The binder in this run, a nanobody, covers a surface made mostly of loops on a blue (type 1) copper domain protein from Alphaproteobacteria. The patch mixes nonpolar side chains with histidines, small polar residues and charges of both signs.

Target sequence: MTTLSFSRARLLLPALALAFAMTMPGLTAIAAPDTTKDPVKDAAANQAVTVVIDNFTFTPATVTVTPGTTVTFVNHDDIPHTVVETKHLFRSKVLDSDDTFSFTFDKDGVYDFFCSLHPHMTGKIVVETR

Starting nanobody: EVQLQASGGGFVQPGGSLRLSCAASGATSNVIVMGWFRQAPGKEREFVSAIYTRRGDTHYYADSVKGRFTISRDNSKNTVYLQMNSLRAEDTATYYCAWFVLLPDGDWSEYWGQGTQVTVSS

Predicted structure:
């Protein structure tokens, strides 16, 4: 869980002097969200993306990438898993502990995948041009 | 080719026990997973328990059955068992055994039994 925590900025307020409380109209925080960090542009910069297989779960379960991104699946369980795309775009071999499988997504779309050994283990790659 | 026969289902009251068996015949070398799965009407098939055999036997259980179900095998009979204790209404399903066989190129083959019905009801 990657969270941008709310800033708990508490102004250290000295004892309020009435003489100066009126000099700051608009002290209401006009907090424009900082939108200068566009993760889509950063993802387009030849980024390696990893999906971890652990405890019968793909983490993250949904990943959004741009075309040309390579996604690497790594098995951190002590049991074998597979990664299979539902429309057969890709099908890994059996992945033992610490084995990896990589695929490069070139086209926009939604690619659902699952483990064929544990069919309720599912995930999704969303590929978007941005 | 592996052929699987699942058996041992039945009707049981809540709190009761059943033991399922999955007997295999045919070529059984290179089996990597010996598993039990279940499917209730209108629901997707879900993992119950498995033995993973590549590095000695490792036993795994879905959280919903951990502590109540025990998987075991008898290699002399090519049979996997699922001992189901403290059964609950939500355990009602058709239970399927499945074996996964590793192929030389690292791919796999799946073999499924026909299933055995387990009904837990008062």
């Amino acid at each position: 869980m990657t969270t941008l925590s709310f800033s708990r900025a508490r102004l250290l307020l000295p004892a309020l002097a009435l003489a100066f409380a009126m000099t700051m109209p608009g002290l209401t925080a006009i907090a424009a969200p900082d939108t200068t960090k566009d993760p889509v542009k950063d993802a387009a910069a030849n980024q390696a993306v990893t999906v971890v297989i652990d405890n019968f779960t793909f983490t993250p379960a949904t990943v959004t990438v741009t075309p040309g991104t390579t996604v690497t699946f790594v098995n951190h369980d002590d049991i074998p898993h597979t990664v299979v795309e539902t429309k057969h775009l890709f099908r890994s071999k059996v992945l033992d502990s610490d084995d990896t499988f990589s695929f490069t997504f070139d086209k926009d779309g939604v690619y659902d995948f699952f483990c064929s050994l544990h069919p309720h283990m599912t995930g999704k790659i969303v590929v978007e041009t941005r | 080719e592996v052929q699987l026969q699942a058996s041992g289902g039945g009707f049981v009251q809540p709190g009761g026990s059943l033991r399922l068996s999955c007997a295999a015949s045919g070529a059984t070398s290179n089996v990597i997973v010996m598993g039990w799965f279940r499917q209730a009407p209108g629901k997707e098939r879900e993992f119950v328990s498995a033995i993973y055999t590549r590095r000695g036997d490792t036993h795994y259980y879905a959280d919903s059955v951990k502590g109540r179900f025990t998987i075991s095998r008898d290699n002399s009979k090519n049979t996997v068992y699922l001992q189901m204790n403290s059964l609950r209404a939500e355990d009602t399903a058709t239970y399927y055994c499945a074996w996964f066989v590793l192929l030389p190129d690292g791919d796999w083959s799946e073999y499924w039994g026909q299933g055995t019905q387990v009904t837990v009801s008062s």

Residues are numbered sequentially along each chain, not by an antibody scheme. All structures here are predicted, and every gain or loss in binding is calculated from them, not measured. Each variant is built on the running best and compared with it, beginning with the starting nanobody.

## Variant 1

What happens when the binder receives Ser29Phe, Thr58Lys and Phe100Ser?

The modelled interaction gets weaker, so the changes are dropped. Of the original residues, only Phe100 in CDR3 has steady contacts, resting against target Ser116 and Leu117. Losing its nonpolar ring is a plausible cause, although the variant cannot be placed reliably on the target.

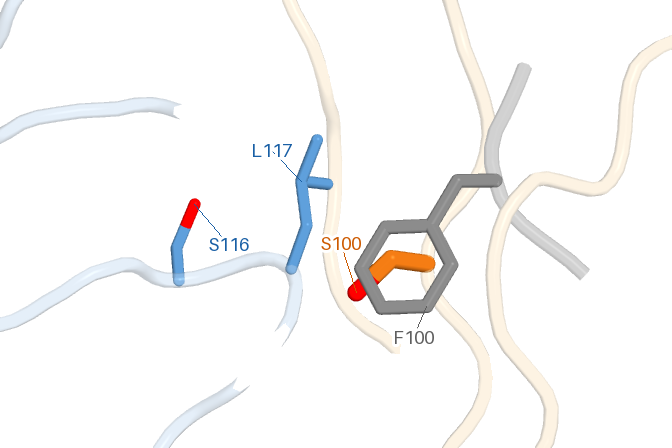
Phe100Ser beside target Ser116 and Leu117, with the old side chain gray, the new one orange and target residues blue. The close-ups each come from a single predicted structure, whose polar contacts are dashed; a bond that most other predictions lack is treated as absent in the text.

## Variant 2

How do Tyr52Lys, Phe100His and Trp108Asn fare together?

The calculation strongly disfavors them. Binder Tyr52 in CDR2 lies against target Phe56, Ile79, Pro80 and His118, while binder Trp108 in CDR3 covers target Thr82, Val84, Arg91, Val94 and Ser116. No dependable pose emerges, but these more polar replacements probably give up much of that packing.

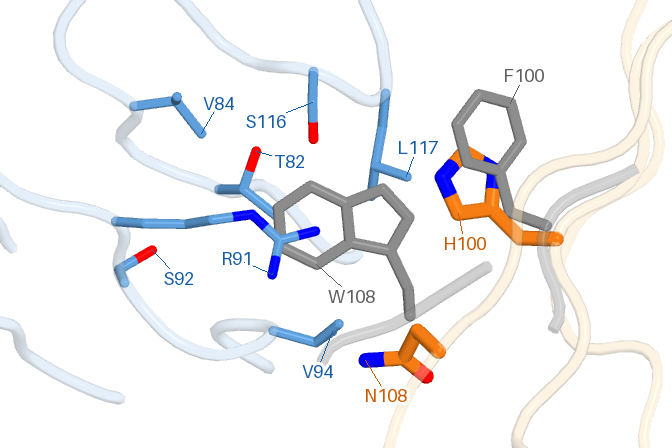
Trp108Asn and Phe100His, overlaid on the earlier pose near target Thr82, Val94 and Leu117.

## Variant 3

What is the effect of Val33Tyr, Asp105Trp and Trp108Thr?

They weaken the modelled interaction. In the running best, binder Val33 touches target Leu117, and the backbone of binder Asp105 hydrogen-bonds to target Lys93. The new arrangement is uncertain, but threonine is too small to fill the place of Trp108, and rings added elsewhere apparently do not compensate.

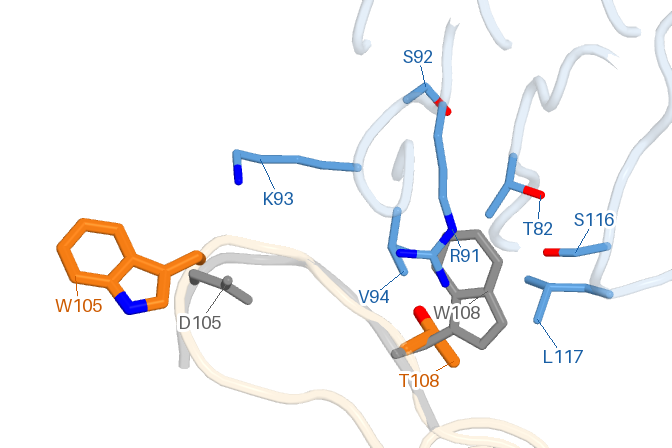
Trp108Thr and Asp105Trp on the earlier pose, with target Arg91, Lys93 and Val94.

## Variant 4

Where do Tyr52Ser, Arg54Tyr and Glu110Gln leave the design?

The modelled interaction is about the same, and the running best stays. Binder Ser52 loses the tyrosine's contacts, and Gln110 loses a faint touch on target Ser116. Binder position 54 trades a salt bridge with target Asp96 for packing against target Ile79 and Pro80, so its new ring may partly stand in for Tyr52. Elsewhere, binder Phe37 reaches target Pro119 and binder Trp108 adds contacts with target Ser92 and Lys93, while binder Ile32 leaves target Val94.

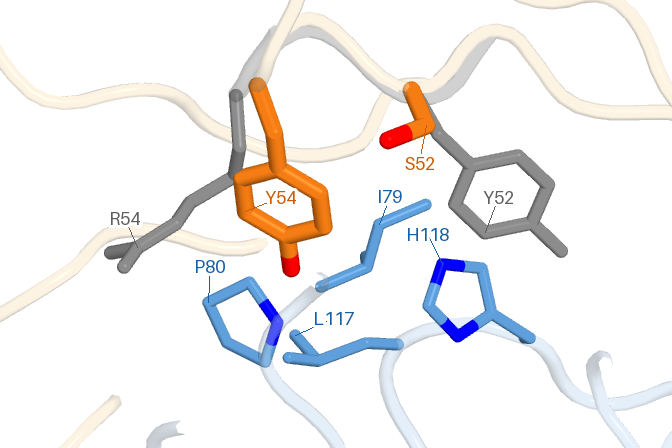
Tyr52Ser and Arg54Tyr near target Ile79, Pro80 and His118, with the old binder laid onto the new pose.

## Variant 5

What follows from Tyr52Phe, Phe100Leu and Asp107Asn?

This set is disfavored by the calculation. Phenylalanine lacks the hydroxyl with which binder Tyr52 can hydrogen-bond to target His118, and asparagine lacks the charge that pairs binder Asp107 with target Arg91. Leucine also removes the ring at binder position 100. Without a trustworthy pose, any of these could be responsible.

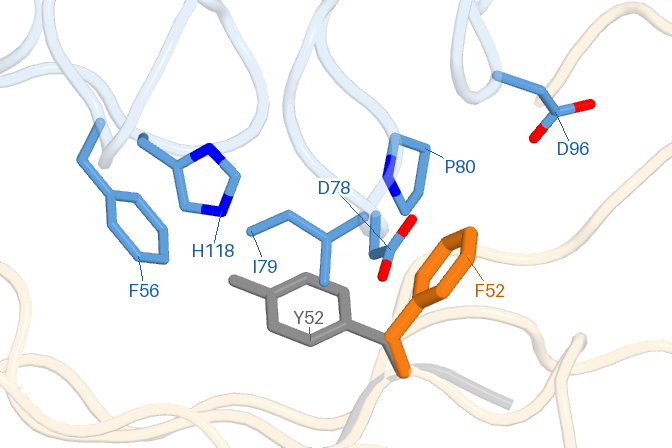
Tyr52Phe, superimposed on the earlier pose beside target Phe56, Ile79 and His118.

## Variant 6

How does the design respond to Ile32Leu, Tyr52Phe and Asp105Ala?

Its modelled interaction weakens. The hydroxyl of binder Tyr52 is again missing, and leucine reshapes the side chain that meets target Val94. Alanine could in principle keep the backbone bond to target Lys93, but the variant's placement is unresolved and the cause stays open.

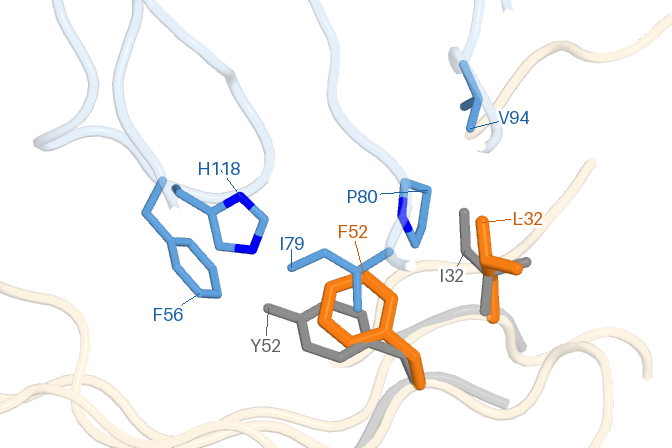
Tyr52Phe and Ile32Leu on the earlier pose, near target Phe56, Val94 and His118.

## Variant 7

What do Val33Leu, Tyr52Arg and Leu102Thr do?

The modelled interaction becomes much weaker. Binder Val33 and Leu102 originally make nonpolar contacts with target Leu117 and Val94, respectively. No clear pose is found, but threonine may cover that valine poorly, and arginine would bring a charge to the largely nonpolar patch under binder Tyr52.

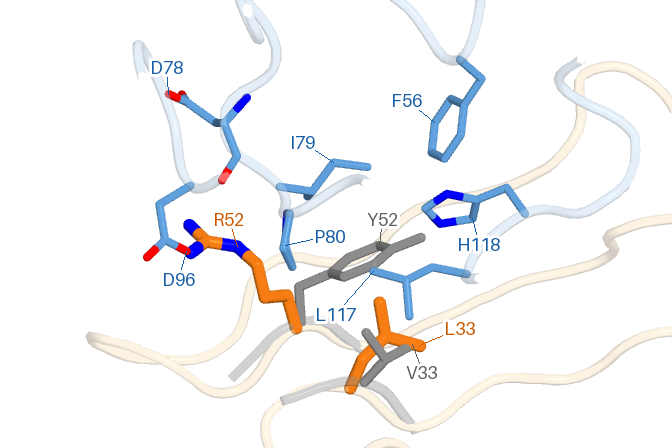
Tyr52Arg and Val33Leu, overlaid on the earlier pose with target Ile79, Leu117 and His118.

## Variant 8

What comes of Gly106Lys, Trp108Tyr and Glu110His?

The modelled interaction gets stronger, and this variant becomes the running best. The pose shifts. Binder Lys106 keeps the glycine's backbone-to-backbone hydrogen bond with target Val94 and adds salt bridges to target Asp96 and Asp99. Binder Tyr108 no longer reaches target Val84, but retains packing against target Thr82, Arg91 and Val94 and a hydrogen bond to target Ser116, while its backbone bonds to that arginine. Binder His110 makes no lasting contact.

Placing a positive charge beside acidic residues is an appealing explanation, though no change is tested alone.

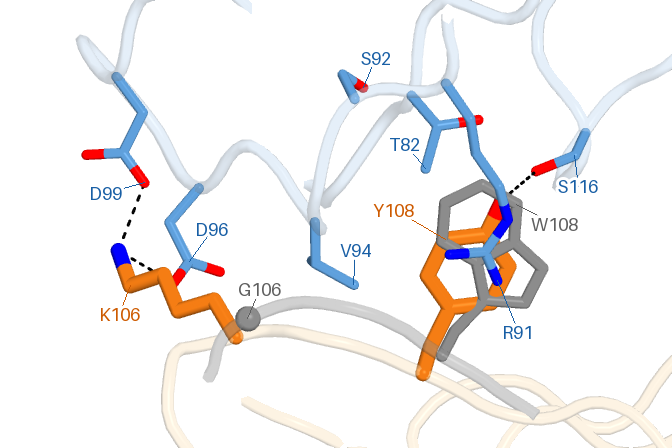
Trp108Tyr and Gly106Lys near target Arg91, Asp96 and Asp99, with the old binder laid onto the new pose.

## Variant 9

How do Phe100Ala, Asp107Ser and Tyr108Asn compare with the new running best?

They are heavily disfavored by the calculation. The changes remove the rings lying against target Leu117 and Val94, along with the charge paired with target Arg91. The pose is undetermined, but such short side chains probably leave CDR3 little to hold on with.

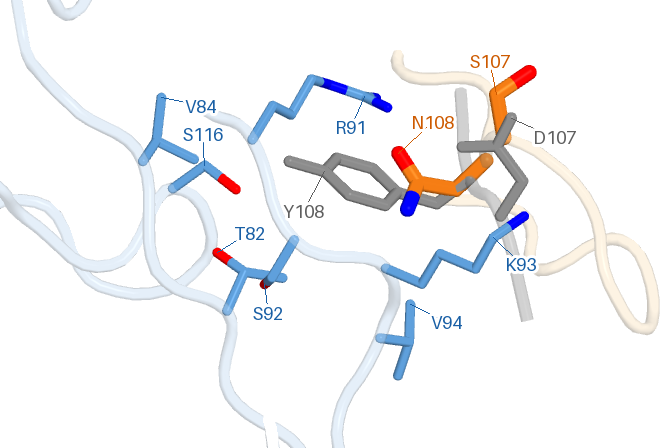
Tyr108Asn and Asp107Ser on the earlier pose, beside target Thr82, Arg91 and Val94.

## Variant 10

What results from Phe100His, Leu102Tyr and Tyr108Ile?

A far weaker modelled interaction results. Isoleucine cannot reproduce the side-chain hydrogen bond from binder Tyr108 to target Ser116, histidine is a more polar partner for target Leu117, and tyrosine may crowd target Val94. These remain inferences, since the variant has no reliable structure.

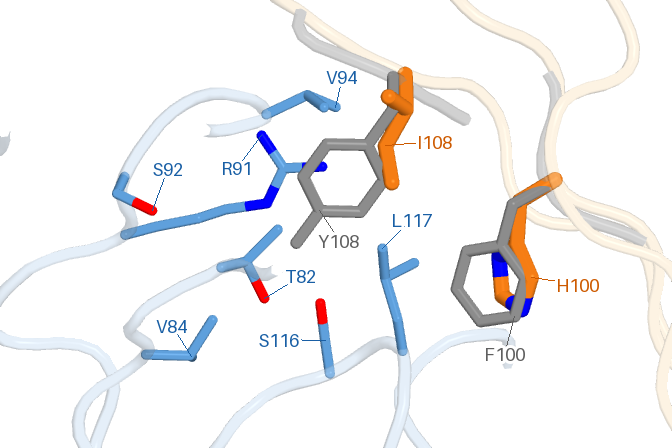
Tyr108Ile and Phe100His, superimposed on the earlier pose near target Val94, Ser116 and Leu117.

## Variant 11

How does the calculation treat Phe100Ser, Asp105Tyr and Lys106Trp?

It disfavors them. In a shifted pose, binder Ser100 only grazes target Leu117, and binder Tyr105 brushes target Lys93 without the former backbone bond. Binder Trp106 keeps the backbone bond to target Val94 and leans against it, but the salt bridges to target Asp96 and Asp99 disappear. Binder Tyr52 also loses its hydrogen bond to target His118. New contacts, including those from binder Tyr108 to target Ser92 and Lys93, seem insufficient to offset the losses.

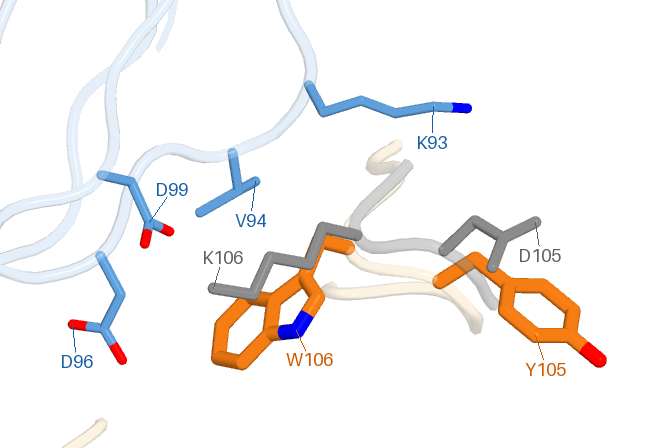
Lys106Trp and Asp105Tyr with target Lys93, Val94, Asp96 and Asp99.

## Variant 12

What happens with Tyr52Gln, Leu102Asp and Tyr108Phe?

The modelled interaction weakens sharply. Aspartate would put a charge against nonpolar target Val94, phenylalanine has no hydroxyl to offer target Ser116, and glutamine removes the ring beside target Phe56. Each could contribute, and no convincing pose is available to separate them.

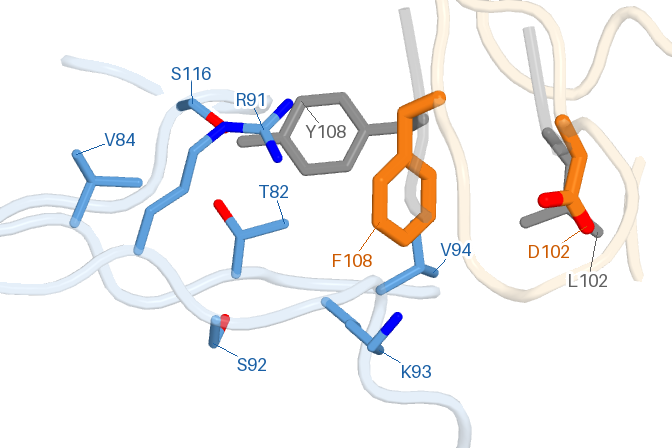
Tyr108Phe and Leu102Asp on the earlier pose, near target Arg91, Val94 and Ser116.

## Variant 13

How do Ile32Val, Tyr52Glu and Phe100Leu fare?

The calculation disfavors this combination. Valine and leucine trim side chains that meet target Val94 and Leu117, while glutamate brings a charge toward target Phe56 and Ile79. Poorer packing is a reasonable guess, though the new geometry is uncertain.

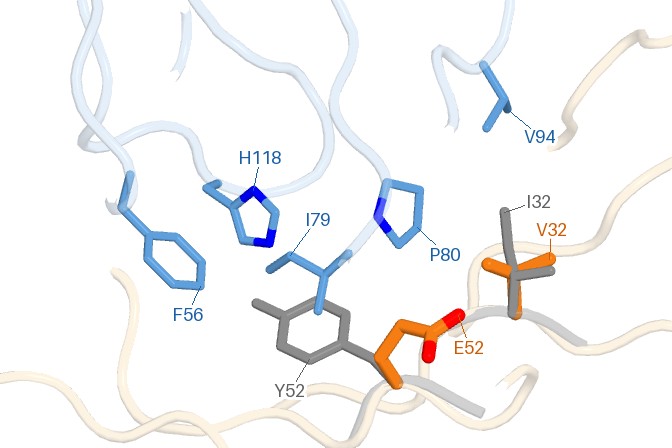
Tyr52Glu and Ile32Val, overlaid on the earlier pose with target Phe56, Ile79 and Val94.

## Variant 14

What is the effect of Val33Thr, Arg55Ser and Ser109Tyr?

The modelled interaction gets much stronger, and all three changes enter the running best. Threonine resembles valine in shape but carries a hydroxyl, and binder Thr33 now hydrogen-bonds to the backbone of target Leu117, a residue the valine simply touched. Binder Tyr109 reaches target Phe6, whereas the serine had no stable partner. Binder position 55 has none before or after.

The pose also shifts. Binder Ile32 moves from target Val94 to Leu117. Binder Tyr52 gives up target Ile79 and its hydrogen bond to target His118, gaining packing against target Pro119 and a bond to the backbone of target His120. The improvement may reflect both the new side chains and this repositioning.

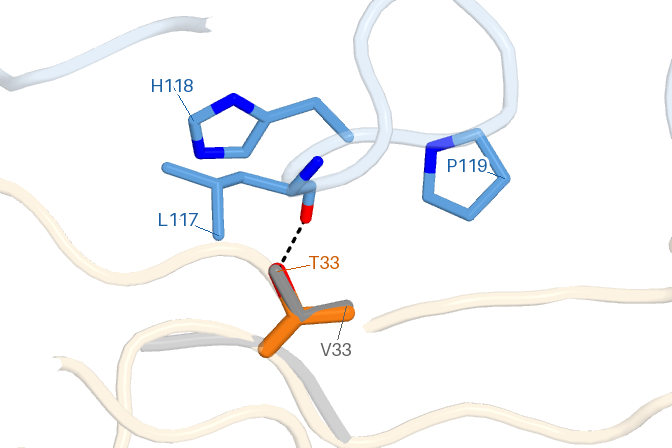
Val33Thr beside target Leu117, His118 and Pro119, with the old binder laid onto the new pose.

## Variant 15

Where do Ile32Tyr, Tyr52Ile and Asp105Ser take the design?

It is strongly disfavored by the calculation. Binder Ile32 now sits against target Pro80, Leu117 and His118, where tyrosine may be too bulky. Isoleucine lacks the ring and hydroxyl that binder Tyr52 presents to target His120. Binder Asp105 only skims target Lys93 and may matter less, but there is no firm pose to confirm this.

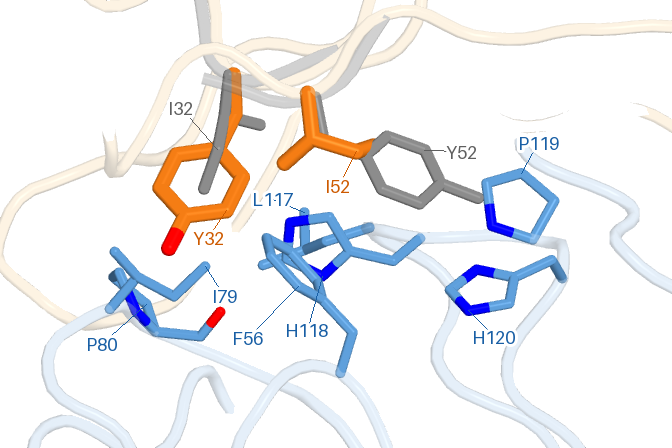
Tyr52Ile and Ile32Tyr on the earlier pose, with target Pro80, His118 and His120.

## Variant 16

What do Thr33Asn, Tyr52Lys and Leu102Pro do?

They greatly weaken the modelled interaction. Asparagine may miss the bond from binder Thr33 to target Leu117, and lysine cannot supply tyrosine's flat face. Proline could distort CDR3 where binder Leu102 meets target Pro80, Val94 and Leu117. The variant's own contacts cannot be established.

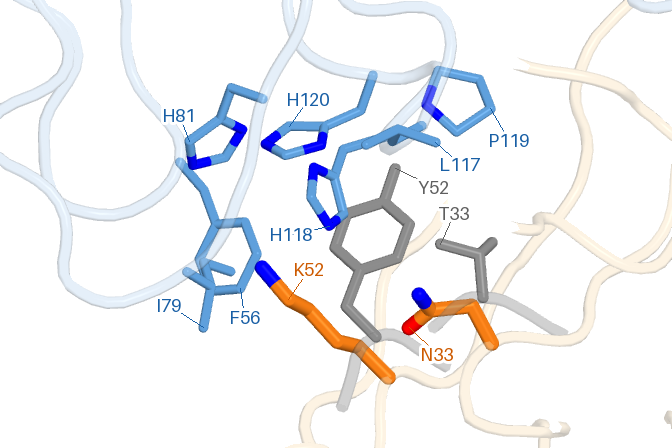
Tyr52Lys and Thr33Asn, superimposed on the earlier pose near target Phe56, Leu117 and His120.

## What the target wants

The overall best is variant 14, which the calculation strongly favors over the start. It carries Gly106Lys, Trp108Tyr and Glu110His from variant 8, plus Val33Thr, Arg55Ser and Ser109Tyr.

Final sequence: EVQLQASGGGFVQPGGSLRLSCAASGATSNVITMGWFRQAPGKEREFVSAIYTRSGDTHYYADSVKGRFTISRDNSKNTVYLQMNSLRAEDTATYYCAWFVLLPDKDYYHYWGQGTQVTVSS

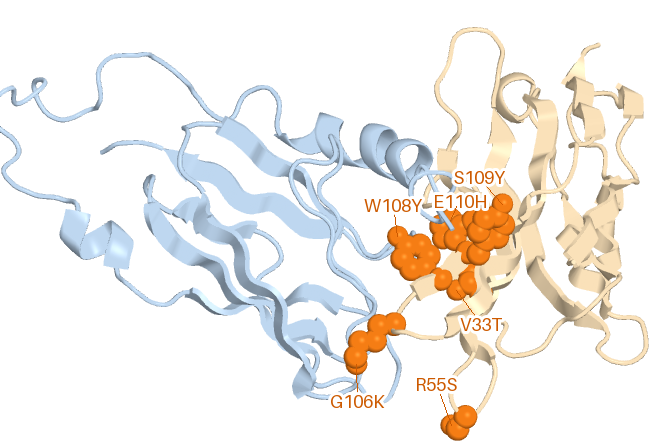
The final complex, with the target pale blue, the binder pale orange and side chains that differ from the start as orange spheres.

Because changes always come in groups, preferences at single positions are inferences. The predictions favor nonpolar cover over target Pro80, Val94, Leu117 and Pro119, supplied by binder Ile32, Phe100 and Leu102. They also favor an aromatic residue at binder position 108 that can hydrogen-bond to target Ser116. Tyrosine suits binder position 52, against target Phe56 and His118 through His120, although serine is tolerated alongside Arg54Tyr and Glu110Gln in the starting design.

Around this core, the favored design places Lys106 by target Asp96 and Asp99, Thr33 by the backbone of target Leu117, and Tyr109 against target Phe6. Its Arg54 pairs with target Asp77 and Asp78, and its His110 bonds to the backbone of target Ser116.

The predictions disfavor combinations that replace binder Phe100 or Leu102, remove the ring at position 108, put a charge at position 52, or give up the salt bridges of Lys106.